# Redesigning a nanobody against Roundabout 1

The target is Roundabout 1 from *Desmophyllum pertusum*.

Target sequence: MAVPPQFTETLDRVIKVTYNSVASISCRVFGFPAPTIVWSRGLVSLPQGRTTITNGTLNISNFSPQDSGTYQCKATNKLGYVRALTTLIYAKPGKNQ

Starting nanobody, numbered sequentially along the chain: QVQLVESGGGLVQPGGSLRLSCVDSRSSSSPVYMNWYRQAPGKERELVAALIFDGSTTYADSVKGRFTISRDNAKNTVYLQMRDLKPEDTAVYYCNLQVGWIDSGGPWGQGTQVTVSS

Structure prediction before any mutation:
Amino acid sequence: MAVPPQFTETLDRVIKVTYNSVASISCRVFGFPAPTIVWSRGLVSLPQGRTTITNGTLNISNFSPQDSGTYQCKATNKLGYVRALTTLIYAKPGKNQ
Amino acid sequence: QVQLVESGGGLVQPGGSLRLSCVDSRSSSSPVYMNWYRQAPGKERELVAALIFDGSTTYADSVKGRFTISRDNAKNTVYLQMRDLKPEDTAVYYCNLQVGWIDSGGPWGQGTQVTVSS
Repeated sequence: MAVPPQFTETLDRVIKVTYNSVASISCRVFGFPAPTIVWSRGLVSLPQGRTTITNGTLNISNFSPQDSGTYQCKATNKLGYVRALTTLIYAKPGKNQ
Repeated sequence: QVQLVESGGGLVQPGGSLRLSCVDSRSSSSPVYMNWYRQAPGKERELVAALIFDGSTTYADSVKGRFTISRDNAKNTVYLQMRDLKPEDTAVYYCNLQVGWIDSGGPWGQGTQVTVSS
């Protein structure tokens, strides 16, 4: 029996990431057939050579101010899709956030 | 429920301008993520412009400097201003609006045809 994609966990709307750390954002979905998960940042490519996507989790190593922005997780199967936005904000060292 | 109506397409000569409109006829909510896609015959639909709630925009390289995405919150309308149009811009243009931080997909609208004749 086919099931459309549904999020199983809430994606935080805003995530603060410190300089040179790893940003790790998980897109947790259920569906049958298993949904295909795509991460994107509008028309800005994901950080080249510093991005991995594994089991719906986006990892960005050595996070830099230019990586700040709104990212989208979109999960799709033959029954439809769900999508969610999250905004990654560079948190400068020594500043109260 | 979102129901989108695209308009403003037409036939123009190279170098001409058009402004496309996208109206959500069934929702009064402001979108948080607004997109324009286009699809030329025999090609896949491609994203050409995006506008996020904070006002930031991104554009495909092929349209940078020529296309501007914007919105009018009072009219709940999203625009795509196209200038210096080229034959390769010929396509059906579709809008796609994300009203909440999480949504699920509705069908594409019918789109609006833009034809740039050489």

Every structure and binding effect described here is computed, not measured.

## CDR3 along the target's Y81–L85 strand

Engineered into the starting nanobody, Q98→F is predicted to loosen binding greatly. In CDR3, Q98 hydrogen bonds to target Q72 and R83 and lies against R83 and L85. With phenylalanine, the nanobody has no reliable placement on the target. The rigid ring may be too bulky for this site, and the starting design remains the current lead.

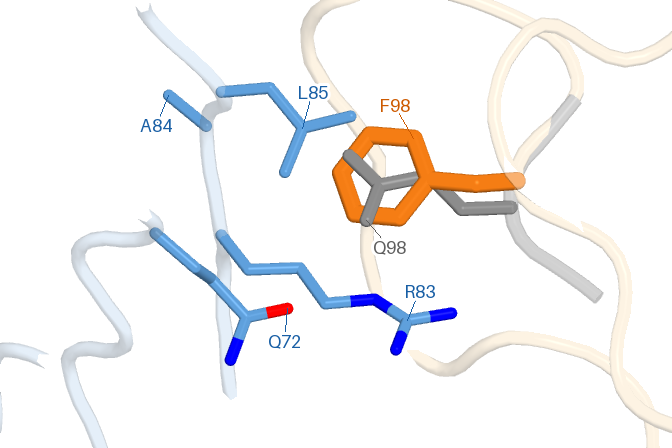
Q98→F, with the old side chain in gray, the new one in orange, and target Q72, R83, A84 and L85 in blue. In every panel, a dashed line is a polar contact in that particular model; a bond that most other predictions lack is treated as absent in the text.

The prediction for L97→T + G105→L + G106→F is severely impaired binding. In the lead's CDR3, the backbone of L97 hydrogen bonds to target R83, G105 pairs with the backbone of target Y81, and G106 grazes Y81. The mutant finds no convincing fit. Replacing two glycines may restrict the loop's shape, though no single change can be blamed.

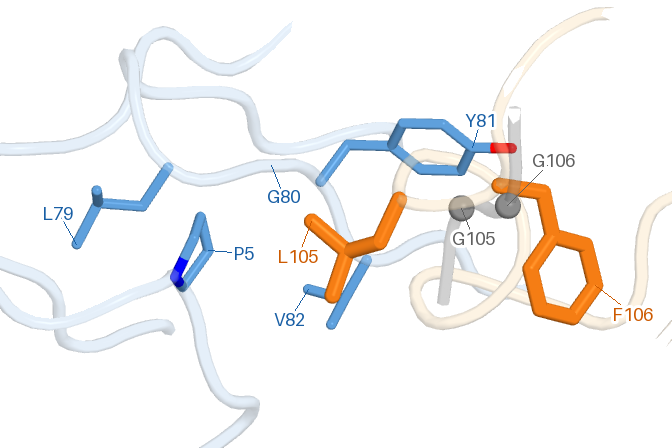
G105→L and G106→F laid onto the earlier design's pose, near target P5, L79, G80, Y81 and V82.

G105→Y yields a binder expected to grip far less firmly than the current lead. This change alone is enough to leave the complex without a dependable arrangement. Glycine permits backbone angles that other residues resist, so the bond to target Y81 may depend on that freedom, or on the absence of a side chain.

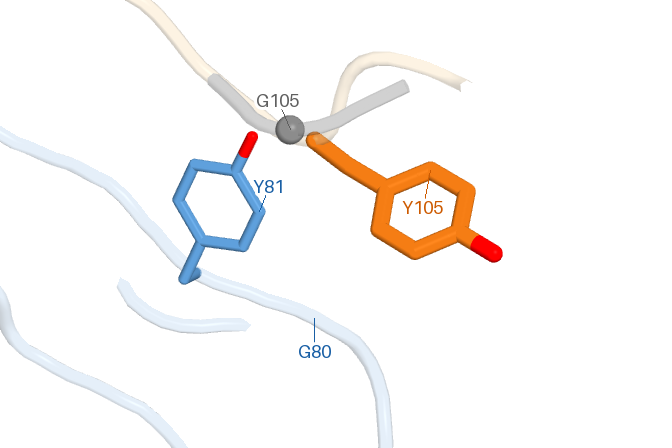
G105→Y beside target G80 and Y81.

## CDR2 against target L43 and T70

In the T58→S mutant, predicted recognition of the target is better. Both residues at this CDR2 position hydrogen bond to the backbone of target L43 and pack against that leucine. Serine keeps the hydroxyl and sheds a methyl group, but the contacts do not reveal why that helps. This mutant becomes the current lead.

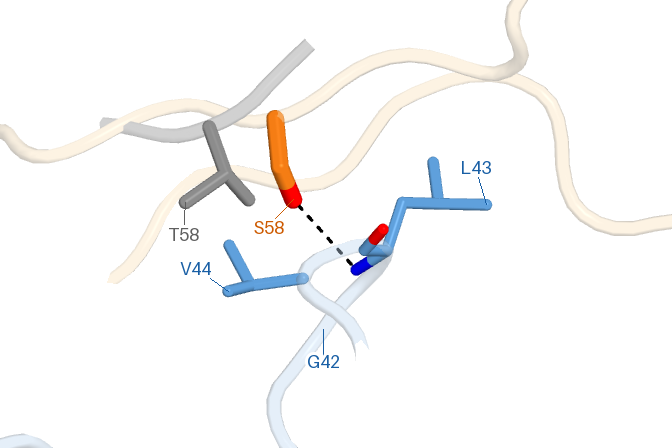
T58→S beside target G42, L43 and V44.

I52→V, placed in the current lead, leaves computed binding about where it was. The shorter CDR2 side chain still rests on target T70. Elsewhere, binder L97 loses its backbone bond to target R83, and binder S104 no longer packs against target V82. The lead keeps I52.

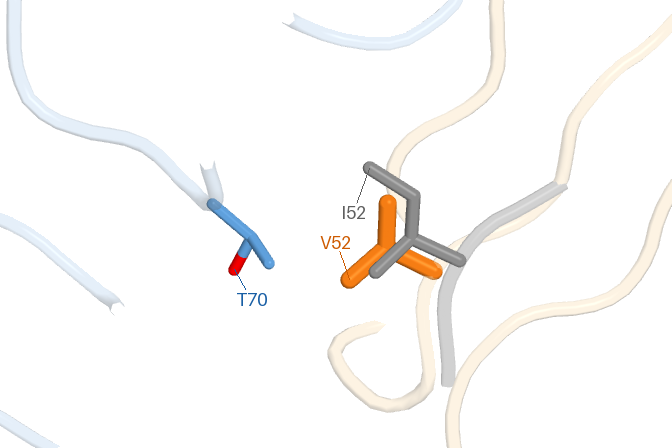
I52→V beside target T70.

## The loops around target R83, L85 and L43

Introduced together, S28→T + Q98→M + I102→Q tighten modelled binding. Position 28 in CDR1 makes no lasting contact either way, and Q102 in CDR3 lies against target F7 and A84 as isoleucine did. M98 gives up the hydrogen bonds to target Q72 and R83 but still packs against R83 and L85. Binder Y33 also loses its bond to target G42, and binder S104 its packing on target V82.

Flexible, nonpolar methionine may suit the leucine and the arginine's hydrocarbon stem, although its contribution is not isolated. All three changes pass into the current lead.

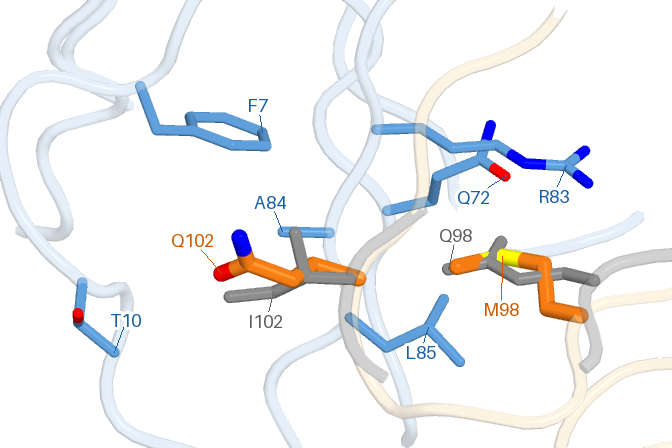
Q98→M and I102→Q among target F7, Q72, R83, A84 and L85.

For Y59→I + N96→E + S104→W, the model predicts much weaker binding. Y59 in CDR2 only brushes target L43, and S104 in CDR3 only brushes Y81 and V82, whereas binder N96 hydrogen bonds to target R83. Glutamate could in principle pair with that arginine, yet no credible complex emerges, and the cause could lie with any of the changes.

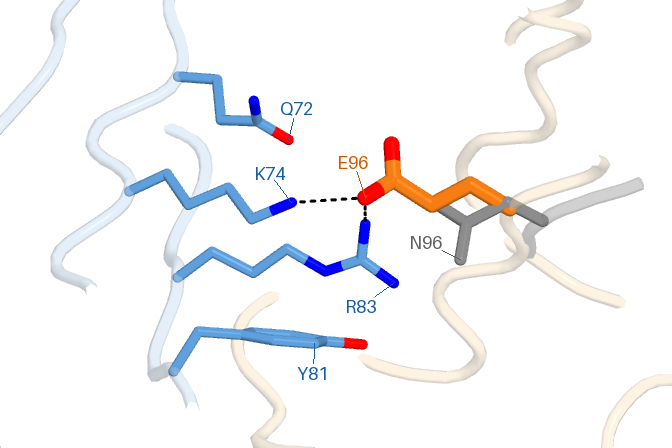
N96→E near target Q72, K74, Y81 and R83.

I52→L + S58→G + Y59→R gives a binder predicted to hold the target less firmly than the current lead. Within CDR2, L52 still meets target T70, and R59 stays at the fringe of target L43. G58 loses both the hydrogen bond and the packing with L43. That loss is a plausible cause, and renewed packing of binder S104 on target V82 does not rescue the mutant.

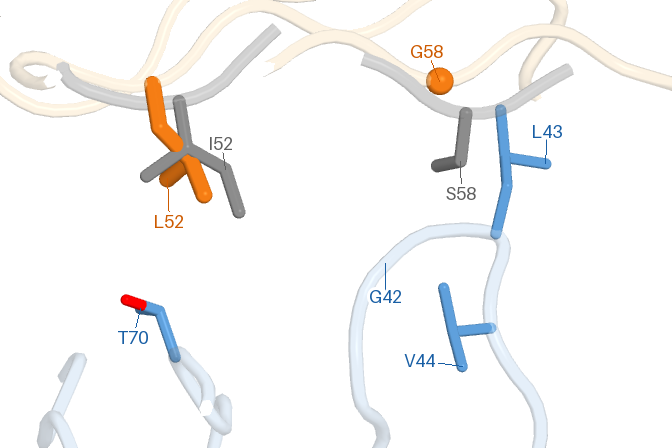
S58→G and I52→L with target G42, L43, V44 and T70.

With Y33→H, modelled recognition is poorer. Both rings at this CDR1 position lie against target L85, so the contacts do not explain the difference. Smaller, more polar histidine may simply cover the leucine less well.

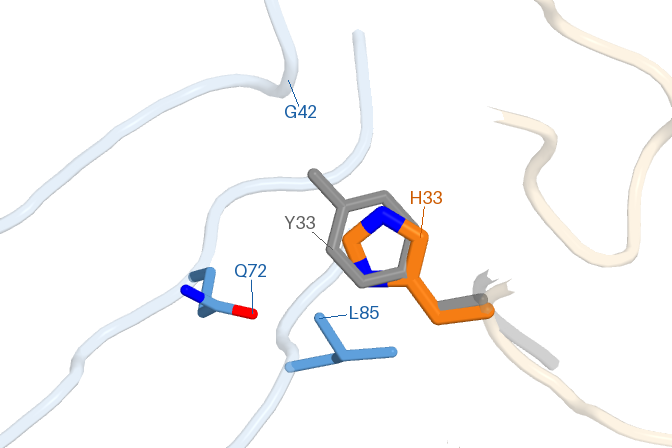
Y33→H near target G42, Q72 and L85.

T28→I + V32→I + M98→Q, placed in the current lead, shifts predicted binding unfavorably. In CDR1, position 28 still has no steady partner, and I32 packs against target L85 as valine did. Q98 regains a hydrogen bond to target R83 while keeping its packing, and binder Y33 gains contact with target Q72. Added contacts therefore need not mean a better design. The result fits a preference for methionine at 98 without proving it.

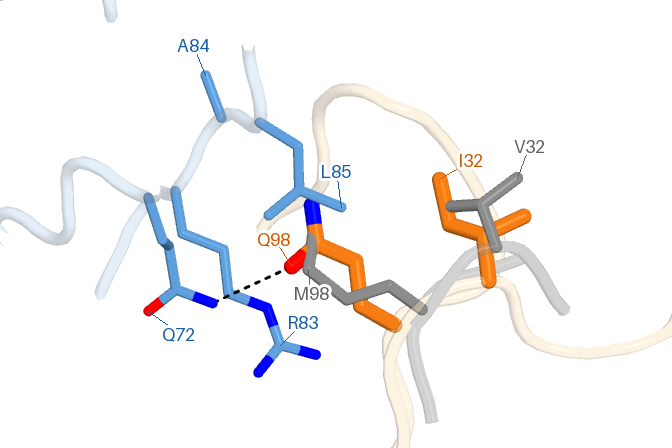
M98→Q and V32→I with target Q72, R83, A84 and L85.

## Hydrogen bonds and charges at target R83 and L43

Built into the current lead, N96→G + Q102→L + D103→P sharply loosens computed binding. Binder D103 engages target R83 through a backbone hydrogen bond, packing and a salt bridge. Binder N96 bonds to the same arginine, while Q102 rests on target F7 and A84. The mutant cannot be placed with confidence. Proline has neither a backbone NH nor a charge, and glycine has no side-chain amide, so lost support for R83 is a likely contributor.

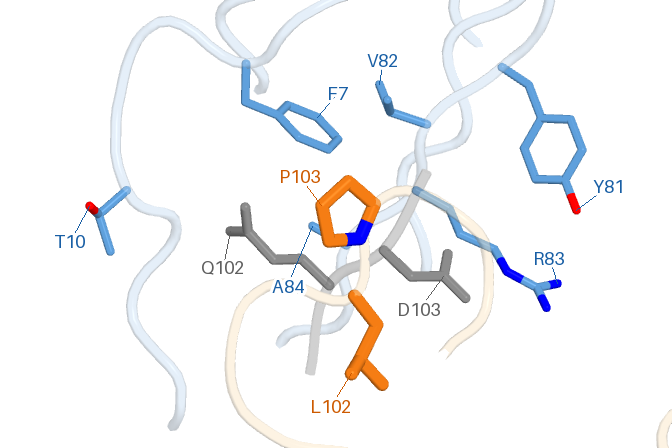
D103→P and Q102→L near target F7, Y81, V82, R83 and A84.

The computed result for D103→W is greatly impaired binding. Here the aspartate is replaced alone, and again no trustworthy pose remains. Tryptophan can still make backbone hydrogen bonds, which suggests that the trouble is the missing charge opposite target R83, the added bulk, or both.

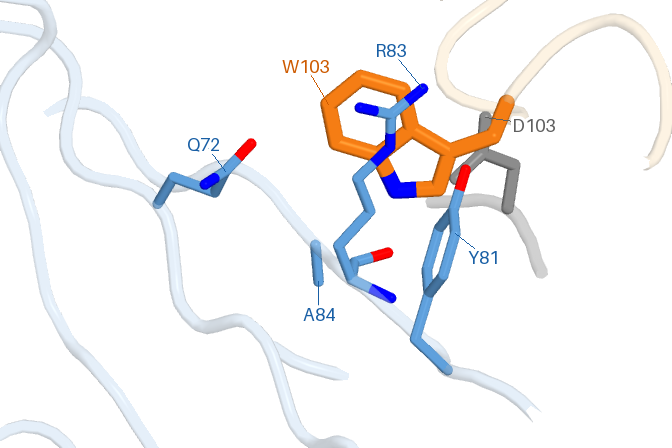
D103→W laid onto the earlier design's pose, beside target Q72, Y81, R83 and A84.

S58→G yields a binder expected to grip less firmly than the current lead. The hydrogen bond to the backbone of target L43 disappears, and packing fades to a glancing touch. Since threonine and serine both make that bond, a small hydroxyl side chain appears to suit this part of CDR2.

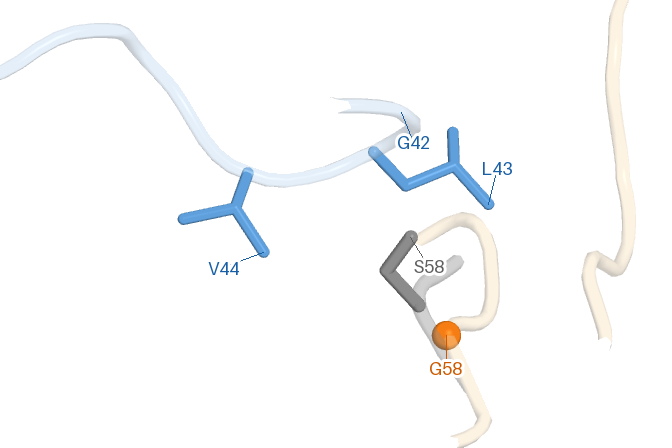
S58→G beside target G42, L43 and V44.

In the N96→A mutant, recognition is predicted to be poorer. Alanine cannot reproduce the asparagine's hydrogen bond to target R83 and has no persistent contact of its own. The amide seems useful even with binder D103 available to the same arginine.

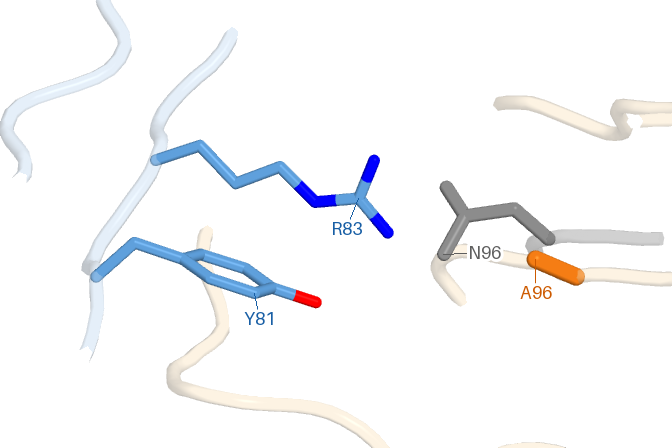
N96→A near target Y81 and R83.

M98→Y + G105→E + G106→F moves modelled binding far in the unfavorable direction. In the lead, M98 packs against target R83 and L85, G105 bonds to the backbone of target Y81, and G106 skims that residue. The mutant has no well-defined position on the target. This echoes the earlier results with a ring at 98 or a side chain at 105, though their shares cannot be separated here.

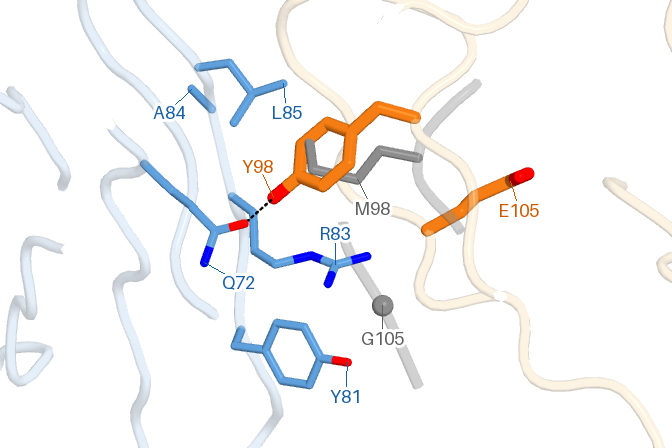
M98→Y and G105→E with target Q72, Y81, R83, A84 and L85.

Engineered into the current lead, M98→E is predicted to loosen binding greatly. Glutamate forms a salt bridge with target R83 but loses the packing on L85, and binder D103 stops packing against R83. The new charge may compete with D103 while leaving a nonpolar surface uncovered. The lead retains M98.

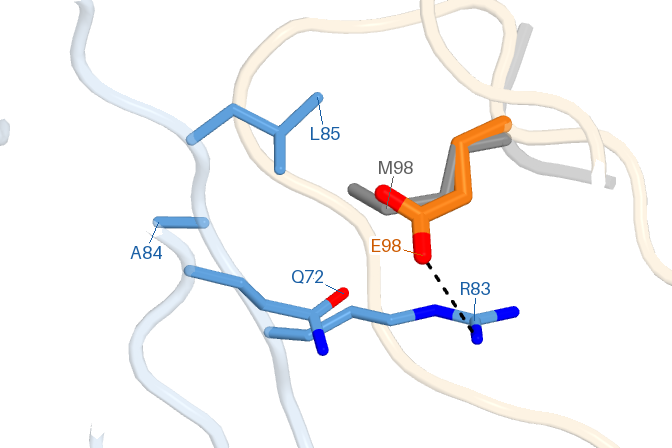
M98→E among target Q72, R83, A84 and L85.

## The CDR1 and CDR2 side of the interface

The prediction for I52→V in the current lead is improved binding. Valine rests on target T70 just as isoleucine does, so the contacts offer no explanation. The same change was roughly neutral before T28, M98 and Q102 arrived, suggesting that its value depends on the surrounding sequence. V52 is carried forward.

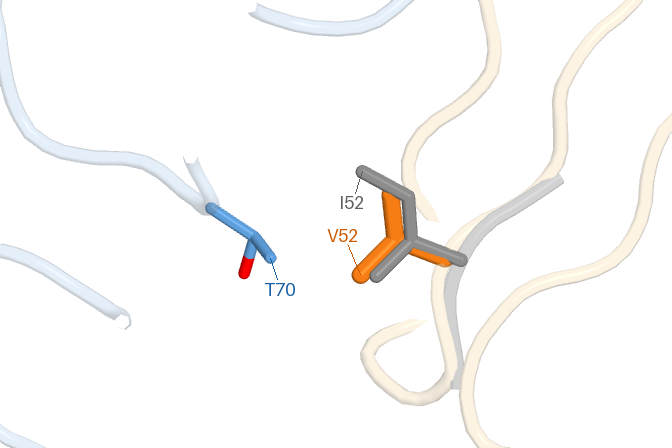
I52→V next to target T70.

Y33→N + S58→D + S104→D produces a binder modelled to grip far less firmly than the current lead. N33 trades the tyrosine's packing on target L85 for faint contact with Q72 and L85. D58 preserves the bond and packing with target L43, and D104 remains at the edge of target Y81 and V82. Losing the ring may matter, in line with Y33→H, but the added negative charges could also contribute.

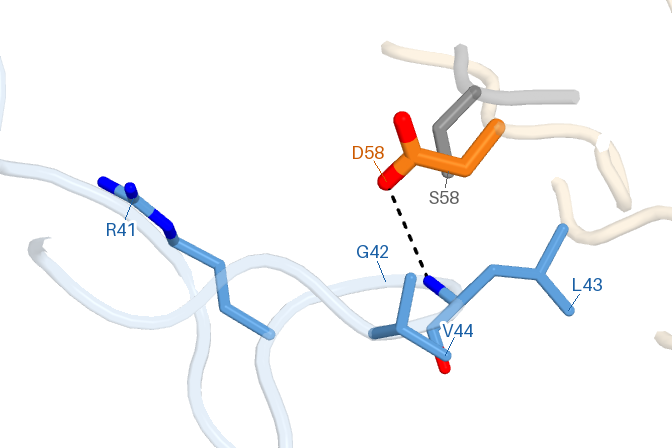
S58→D beside target R41, G42, L43 and V44.

In the V32→I + T57→A + V99→Y mutant, computed recognition is better. In the current lead, V32 only grazes target L85, and the larger isoleucine packs against it. Positions 57 in CDR2 and 99 in CDR3 have no steady target contact before or after. Fuller coverage of L85 is a reasonable explanation, but I32 is never tested alone and also appears in an earlier mutant that fares worse. All three changes are kept.

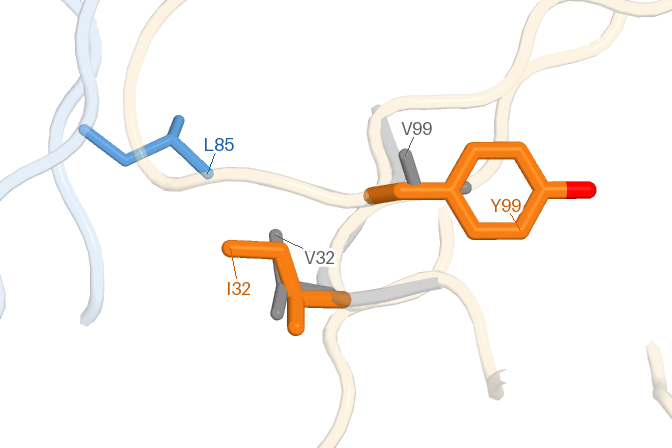
V32→I and V99→Y, shown with target L85.

## The assembled interface

This mutant is the best design overall, carrying S28→T + V32→I + I52→V + T57→A + T58→S + Q98→M + V99→Y + I102→Q. It is predicted to be far better than the starting nanobody, and its interface is modelled with confidence.

Final sequence: QVQLVESGGGLVQPGGSLRLSCVDSRSTSSPIYMNWYRQAPGKERELVAALVFDGSASYADSVKGRFTISRDNAKNTVYLQMRDLKPEDTAVYYCNLMYGWQDSGGPWGQGTQVTVSS

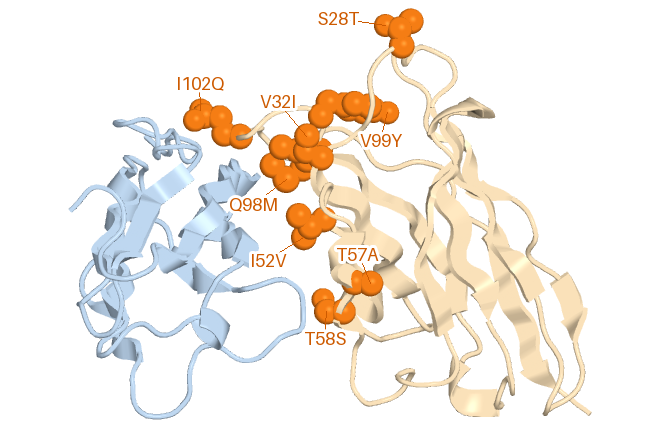
The whole final complex, with the target in pale blue, the binder in pale orange and the side chains that differ from the start as orange spheres.

The predictions favor a binder built around target R83 and L85. R83 is best served by aspartate at binder position 103 and the amide of binder N96. L85 favors nonpolar cover, supplied by binder I32, Y33, M98 and W101. The unchanged W101 also pairs with the backbone of L85 and rests on target R13, while binder Q102 covers target F7 and A84. Across the interface, the preferred arrangement has binder S58 and framework L47 at target L43, with the compact binder V52 on target T70.

The predictions argue against an aromatic ring or a negative charge at binder position 98, against replacing D103 or Y33, and against stripping the hydrogen-bonding side chains from 58 and 96. They also favor keeping glycine at 105: although its bond to target Y81 is not among the final design's contacts, every mutant that replaces it loses a reliable fit.